The target is an Agenet domain-containing protein from rosids, possibly a single domain of it.

Target sequence: MEEIYVKGDQVEVCSKEDGFLGSHFGATVLKKVPNNGSFYKVKYKNLITDEDEPQPLIEIISADELRPMPPKSLPVMFGLDDKVDAFDNDGWWVGKITGRRGNLYSVYFETTDQVLEYPLSRLRRHLDFVNGDWVSSATRQ

Starting minibinder sequence: RPYDHIIYYSKKDGDLFLAAKVVFLDNDIYIYVRLRSPFQGKILNLSKPVDDAKDVTDEEIKKMVKELFDKAKEIRKEIEEKQ

Computed backbone of the complex, before any changes:
Amino acid sequence: MEEIYVKGDQVEVCSKEDGFLGSHFGATVLKKVPNNGSFYKVKYKNLITDEDEPQPLIEIISADELRPMPPKSLPVMFGLDDKVDAFDNDGWWVGKITGRRGNLYSVYFETTDQVLEYPLSRLRRHLDFVNGDWVSSATRQ
Amino acid sequence: RPYDHIIYYSKKDGDLFLAAKVVFLDNDIYIYVRLRSPFQGKILNLSKPVDDAKDVTDEEIKKMVKELFDKAKEIRKEIEEKQ
């Protein structure tokens, strides 16, 4: 089995779980699980266990729910209908710019049908990782 | 003999999303549960390595998932009562 990730790699978990589609959570690869599958043990940057003694969350993740950390690009500003990720609840959540009020951008989240406001510092351009390449949205809506 | 794989369970309880990921690796089973409330709510995470996984049935796993879903809801309720 070919190793896609190695110990120390900075990755994002792209959960396929219902209610978490479009979310990305930063993590560090601890090791590849020595088995027939493509599974990795990762340590989340921000998520913790909610047991009596909270600890950094460590999970075994399938490679198809992982991607590399996206390239760091500091946007100067966003425009209407730009597809973005907003940092909230310890992760990045995909949404669309619907407006601006002073220093705050309005972001619409299709999954929850909510509009919330975020400063530029909590936003990034949404990128997809497709066949080893980072791809921006093909079309604006 | 067992193939490594993941089984997903999910449940909607009002506006709560409860999701479980059960990871099967050779002789090991790991259960990861997440609870999400409306966007402003804290995401809760629970995990459970399953002891003696080689003889665990599908029905026993479903029961463990249900117990973890119930535990996550209890923890959320405690957090809300303190706020």

Every structure and outcome here comes from prediction, and none from a laboratory measurement.

What does Asn45Phe do to the starting design? The binder's Asn45, on strand 4, pairs its backbone with target Asp50 and rests against Leu57. The substitution is computed to be unfavorable. Phe45 keeps these contacts and adds target Leu47, so the contacts do not explain the loss.

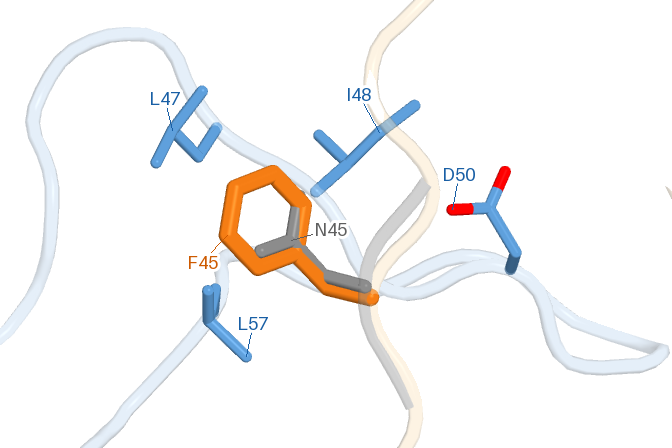
Asn45Phe near target Leu47, Ile48, Asp50 and Leu57, with the old side chain gray, the new one orange and target residues blue. Only one of the repeated predictions is pictured each time, with dashes for its possible hydrogen bonds; the text follows the consensus of the predictions, so the two can differ.

How does Phe17Trp + Leu35Tyr + Ile43Leu fare? Binder Phe17 lies on target Gly19, Leu35 grazes Phe20, and the loop residue Ile43 nestles among Phe20, Phe25, Asn89 and Trp93. The calculation strongly disfavors this step. Trp17 adds target Asp18 and Tyr35 remains peripheral, while Leu43 trades Asn89 and Trp93 for Leu47. Isoleucine's branching may fit this aromatic patch better, though no substitution is isolated.

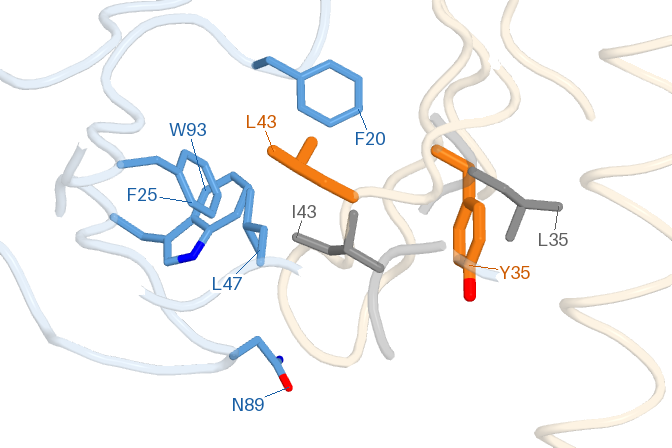
Ile43Leu and Leu35Tyr with target Phe20, Phe25, Leu47, Asn89 and Trp93.

What about Ser10Thr + Arg34Met + Arg36Glu? Binder Ser10 brushes target Asp18. On strand 3, Arg34 forms salt bridges with target Glu17 and Glu59, hydrogen-bonds to Tyr44 and touches Phe20, while Arg36 bonds to the Gly19 backbone and lies against Phe20 and Trp93. The combination is computed to be very unfavorable. No reliable binding arrangement emerges, plausibly because positive charge is stripped from opposite an acidic surface.

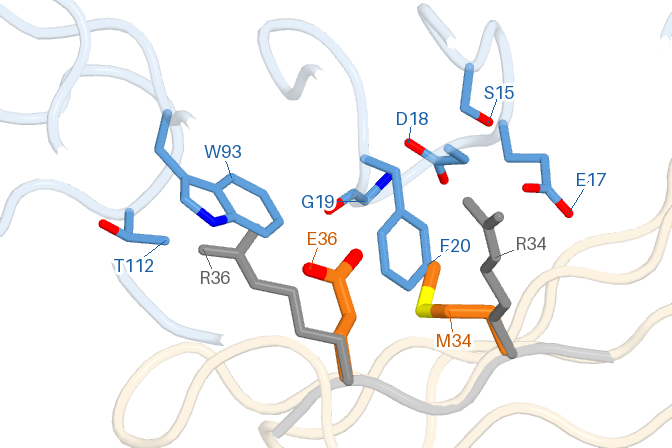
Arg34Met and Arg36Glu, overlaid on the earlier pose, near target Glu17, Gly19, Phe20 and Trp93.

How does Tyr8Glu + Tyr32Ile + Arg36Val compare? Binder Tyr8 touches target Glu17 and hydrogen-bonds to Glu65, Tyr32 meets Glu59 and bonds to the Ile60 backbone, and Arg36 spans Gly19, Phe20 and Trp93. This step is heavily disfavored by the calculation. The binder's placement is uncertain, so causes are conjectural: Glu8 could repel the target's glutamates, and the other new side chains cannot hydrogen-bond.

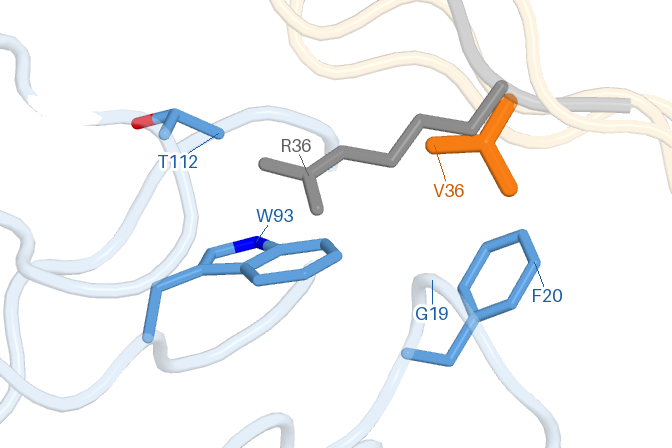
Arg36Val, overlaid on the earlier pose, near target Gly19, Phe20 and Trp93.

What happens with Tyr8Arg alone? The binder's tyrosine, on strand 1, contacts target Glu17 and Glu65. The calculation favors the substitution, and this design becomes the current lead. Arg8 forms salt bridges with those glutamates, so complementary charge is the likely reason. Meanwhile, binder Lys21 leaves them for target Glu59 and the Ile60 backbone, and binder Arg34 gives up its bridge to Glu17.

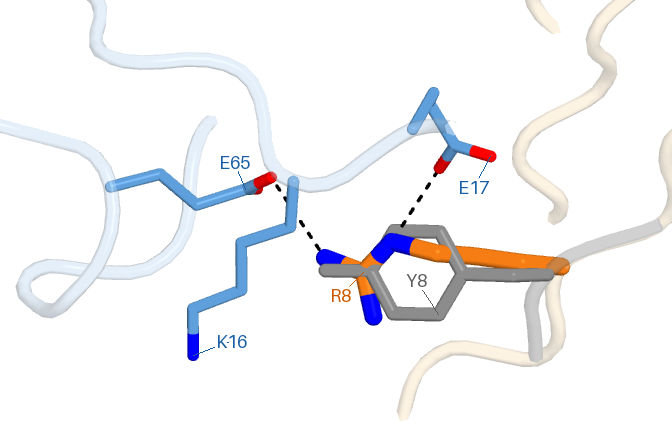
Tyr8Arg with target Lys16, Glu17 and Glu65.

With Arg8 in place, what does Lys21Val + Leu35Tyr + Ile43Leu do? Binder Lys21, on strand 2, engages target Glu59 and Ile60, Leu35 skims Phe20, and Ile43 touches Phe25, Asn89 and Trp93. The result is computed to be strongly unfavorable. Val21 loses the lysine's bonds and hardly reaches target Glu17, Tyr35 stays marginal, and Leu43 again moves from Asn89 and Trp93 toward Leu47. Lost charge and altered packing could each contribute.

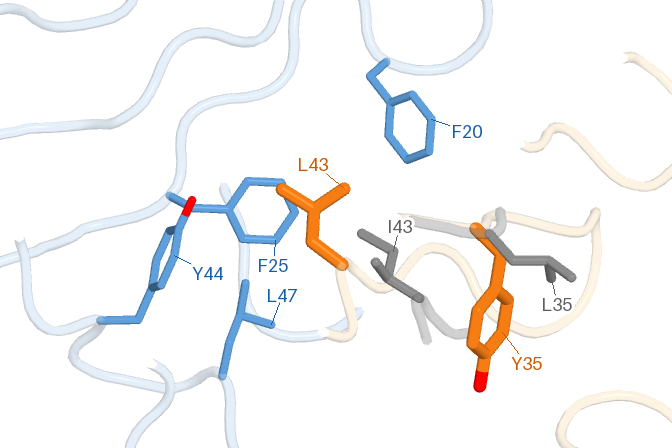
Ile43Leu and Leu35Tyr, with the earlier binder overlaid on the new pose, near target Phe20, Phe25, Tyr44 and Leu47.

How does Leu25Tyr fare? The binder's Leu25, on strand 2, sits in a hydrophobic patch of target Val33, Phe39 and Ile60. The calculation disfavors it by a wide margin. Tyr25 keeps Val33 but exchanges the others for Asn35, suggesting that its ring is too large for the site.

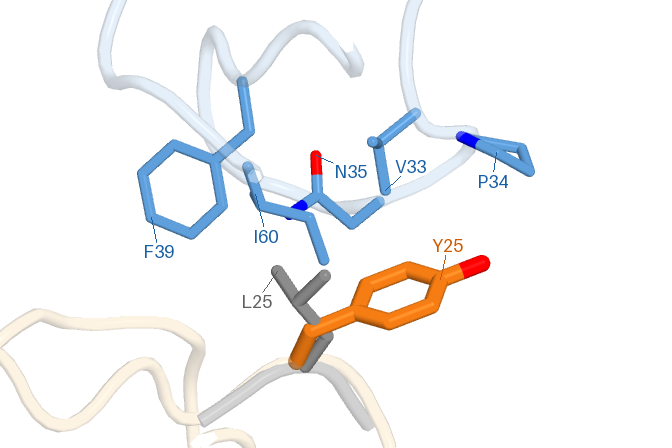
Leu25Tyr with target Val33, Asn35, Phe39 and Ile60.

And Ala19Tyr + Arg34His + Ser47Asn? Binder Ala19 lies against target Glu17 and Phe20, Arg34 engages Phe20, Tyr44 and Glu59, and Ser47 bonds through its backbone to Glu51. Together they are computed to be very unfavorable. Tyr19 keeps the same neighbors, His34 loses Tyr44 and offers Glu59 only a hydrogen bond, and Asn47 lets go of Glu51. Weaker polar anchoring or crowding at position 19 may be responsible.

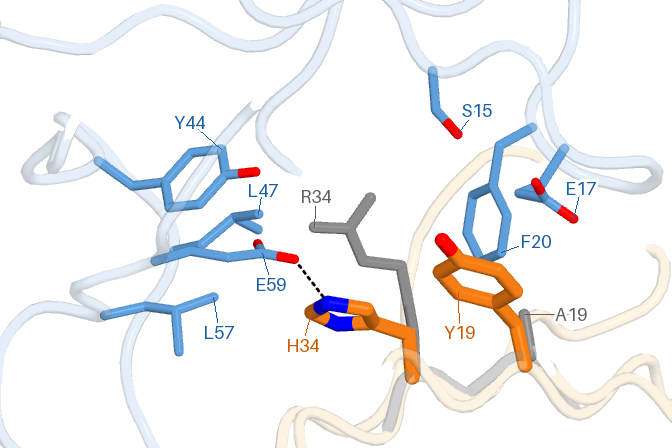
Arg34His and Ala19Tyr with target Glu17, Phe20, Tyr44 and Glu59.

What is the effect of Tyr30Lys? Binder Tyr30, on strand 3, rests on target Ile60. This substitution is sharply disfavored by the calculation. Lys30 finds no lasting partner, and binder Tyr32 also loses its packing against Ile60. This spot apparently needs nonpolar cover more than positive charge.

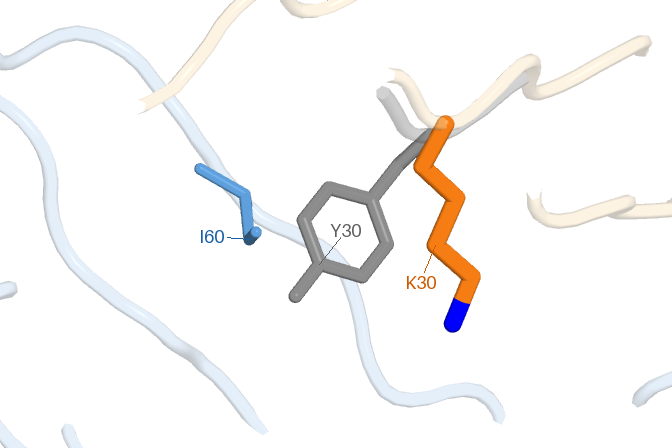
Tyr30Lys beside target Ile60.

How does Arg8Gln compare with the current lead? Binder Arg8 forms salt bridges with target Glu17 and Glu65. The step is computed to be highly unfavorable. The prediction settles on no dependable arrangement. Glutamine may offer neither arginine's charge nor the broad contact surface of the original tyrosine.

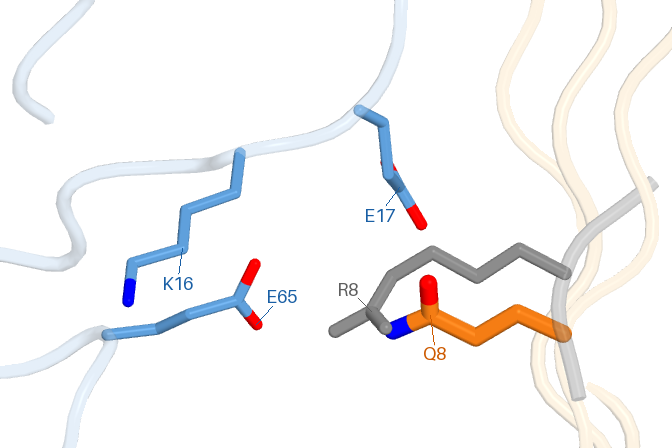
Arg8Gln with target Lys16, Glu17 and Glu65.

What does Leu44Val do? Binder Leu44, on strand 4, leans against target Asp50. The calculation finds essentially no difference, and the current lead stands. Val44 makes the same contact, so leucine's extra length seems unnecessary.

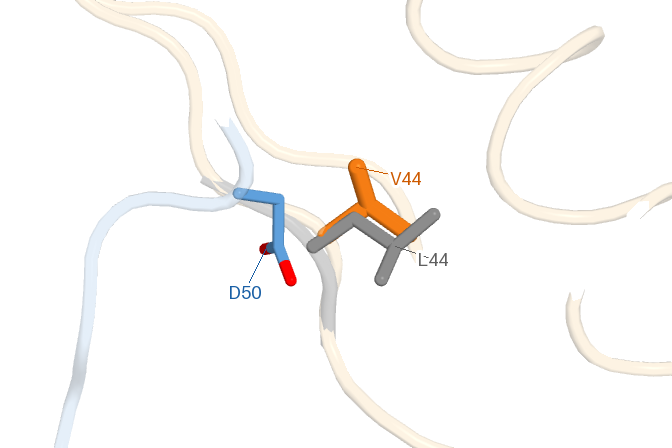
Leu44Val beside target Asp50.

What follows from Arg36Met + Phe39Ser + Ser47His? Binder Arg36 contacts target Gly19, Phe20 and Trp93, the binder's loop residue Phe39 touches target Gln114, and Ser47 bonds to Glu51. The calculation disfavors this step. Met36 preserves the aromatic contacts but loses the Gly19 hydrogen bond, Ser39 makes no persistent contact, and His47 keeps the backbone bond. The losses at positions 36 and 39 are the likelier causes.

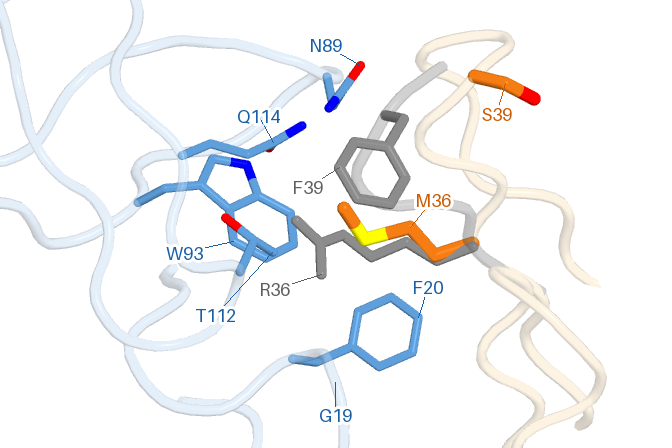
Arg36Met and Phe39Ser with target Gly19, Phe20, Trp93 and Gln114.

How about Arg8Asn + Arg36Trp + Ser47His? Binder Arg8 pairs with target Glu17 and Glu65, Arg36 bonds to Gly19 beside Phe20 and Trp93, and Ser47 holds Glu51. The set is computed to be strongly unfavorable. Asn8 scarcely reaches Glu17, Trp36 keeps its neighbors without the hydrogen bond, and His47 still holds Glu51. Aromatic bulk probably cannot make up for the arginines' polar interactions.

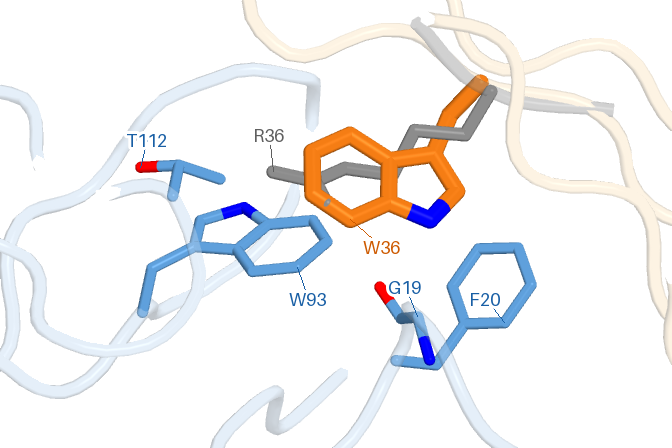
Arg36Trp with target Gly19, Phe20 and Trp93.

What does Ile6Leu + Arg36Glu + Lys42Val bring? Binder Ile6 rests on the target's Phe39, Arg36 meets Gly19, Phe20 and Trp93, and Lys42 only brushes Asn89. The calculation weighs heavily against this step. No trustworthy placement is found. Charge reversal at position 36, near the target's acidic loops, is a suspect, but it is never tested alone.

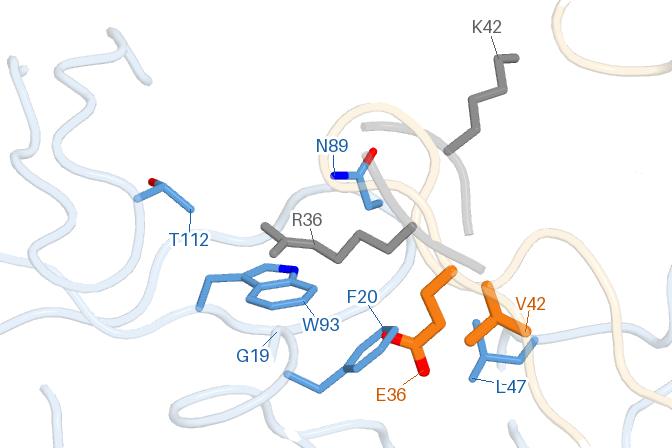
Arg36Glu and Lys42Val, overlaid on the earlier pose, near target Gly19, Phe20, Asn89 and Trp93.

How does Asp26Asn fare? Binder Asp26 sits in a loop with no consistent target contact. The substitution is computed to be about neutral and is not kept. Asn26 is equally detached, which probably explains why the charge matters little.

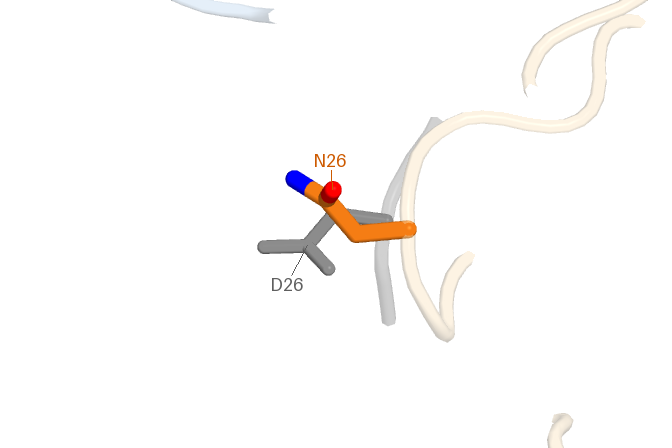
Asp26Asn, with no target residue near enough to draw.

What about Phe17Tyr + Lys42Arg + Leu44Val? Binder Phe17 covers target Gly19, Lys42 grazes Asn89, and Leu44 touches Asp50. The step is favored by the calculation, and all three substitutions enter the current lead. Tyr17 and Val44 keep the old contacts, while Arg42 lies against target Ile48 and forms a salt bridge with Asp50. Binder Arg36 and the backbone of binder Phe39 also gain hydrogen bonds to target Asn89. Since Leu44Val alone was neutral, Arg42 is a plausible contributor, though its effect cannot be separated from that of Tyr17.

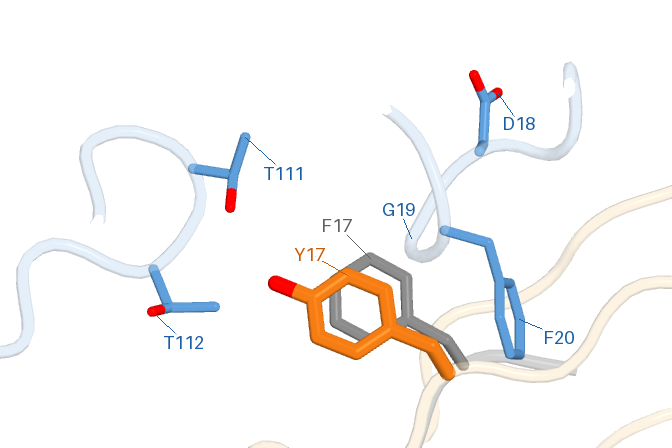
Phe17Tyr with target Asp18, Gly19, Phe20, Thr111 and Thr112.

What does Lys21Gln do to this design? Binder Lys21 forms a salt bridge with target Glu59 and bonds to the Ile60 backbone. The substitution is computed to be very unfavorable. Gln21 turns to hydrogen-bond with target Glu17 and Glu65, and binder Ser10 loses its bond to Asp18. Neutral hydrogen bonds seem a poor replacement for a charge amid these glutamates.

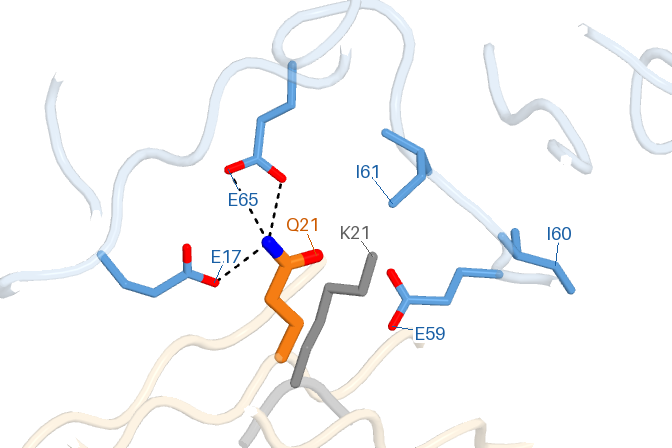
Lys21Gln with target Glu17, Glu59, Ile60 and Glu65.

The best design overall carries Tyr8Arg + Phe17Tyr + Lys42Arg + Leu44Val. It is computed to be far more favorable than the start, with a confidently predicted interface.

Final sequence: RPYDHIIRYSKKDGDLYLAAKVVFLDNDIYIYVRLRSPFQGRIVNLSKPVDDAKDVTDEEIKKMVKELFDKAKEIRKEIEEKQ

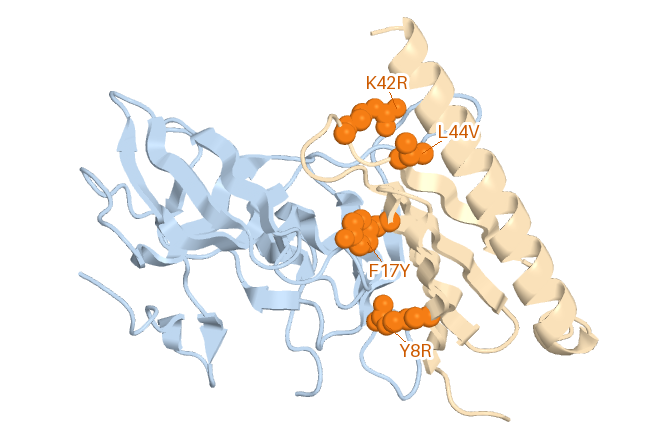
The final complex, with the target pale blue, the binder pale orange and side chains that differ from the start as orange spheres.

Against this target, the predictions favor long, positively charged side chains facing its acidic residues: binder Arg8 at target Glu17 and Glu65, and Lys21 at Glu59. Evidence from combined substitutions also supports binder Arg34 at target Glu59 and Tyr44, Arg36 at Gly19, Phe20 and Trp93, and Arg42 at Asp50.

They also favor well-fitted nonpolar contacts, with binder Leu25 on target Val33, Phe39 and Ile60, and binder Tyr30 on Ile60. Less directly, they support binder Ile43 and Phe39 on the target's aromatic patches, and Tyr32 at its Ile60 backbone. Binder strand 4 runs along target Asp50 and Glu51, with asparagine preferred to phenylalanine at position 45, while positions 26 and 44 tolerate conservative changes. The predictions advise against neutralizing or reversing the interface's positive charges, placing a bulky ring at position 25, or putting lysine at position 30.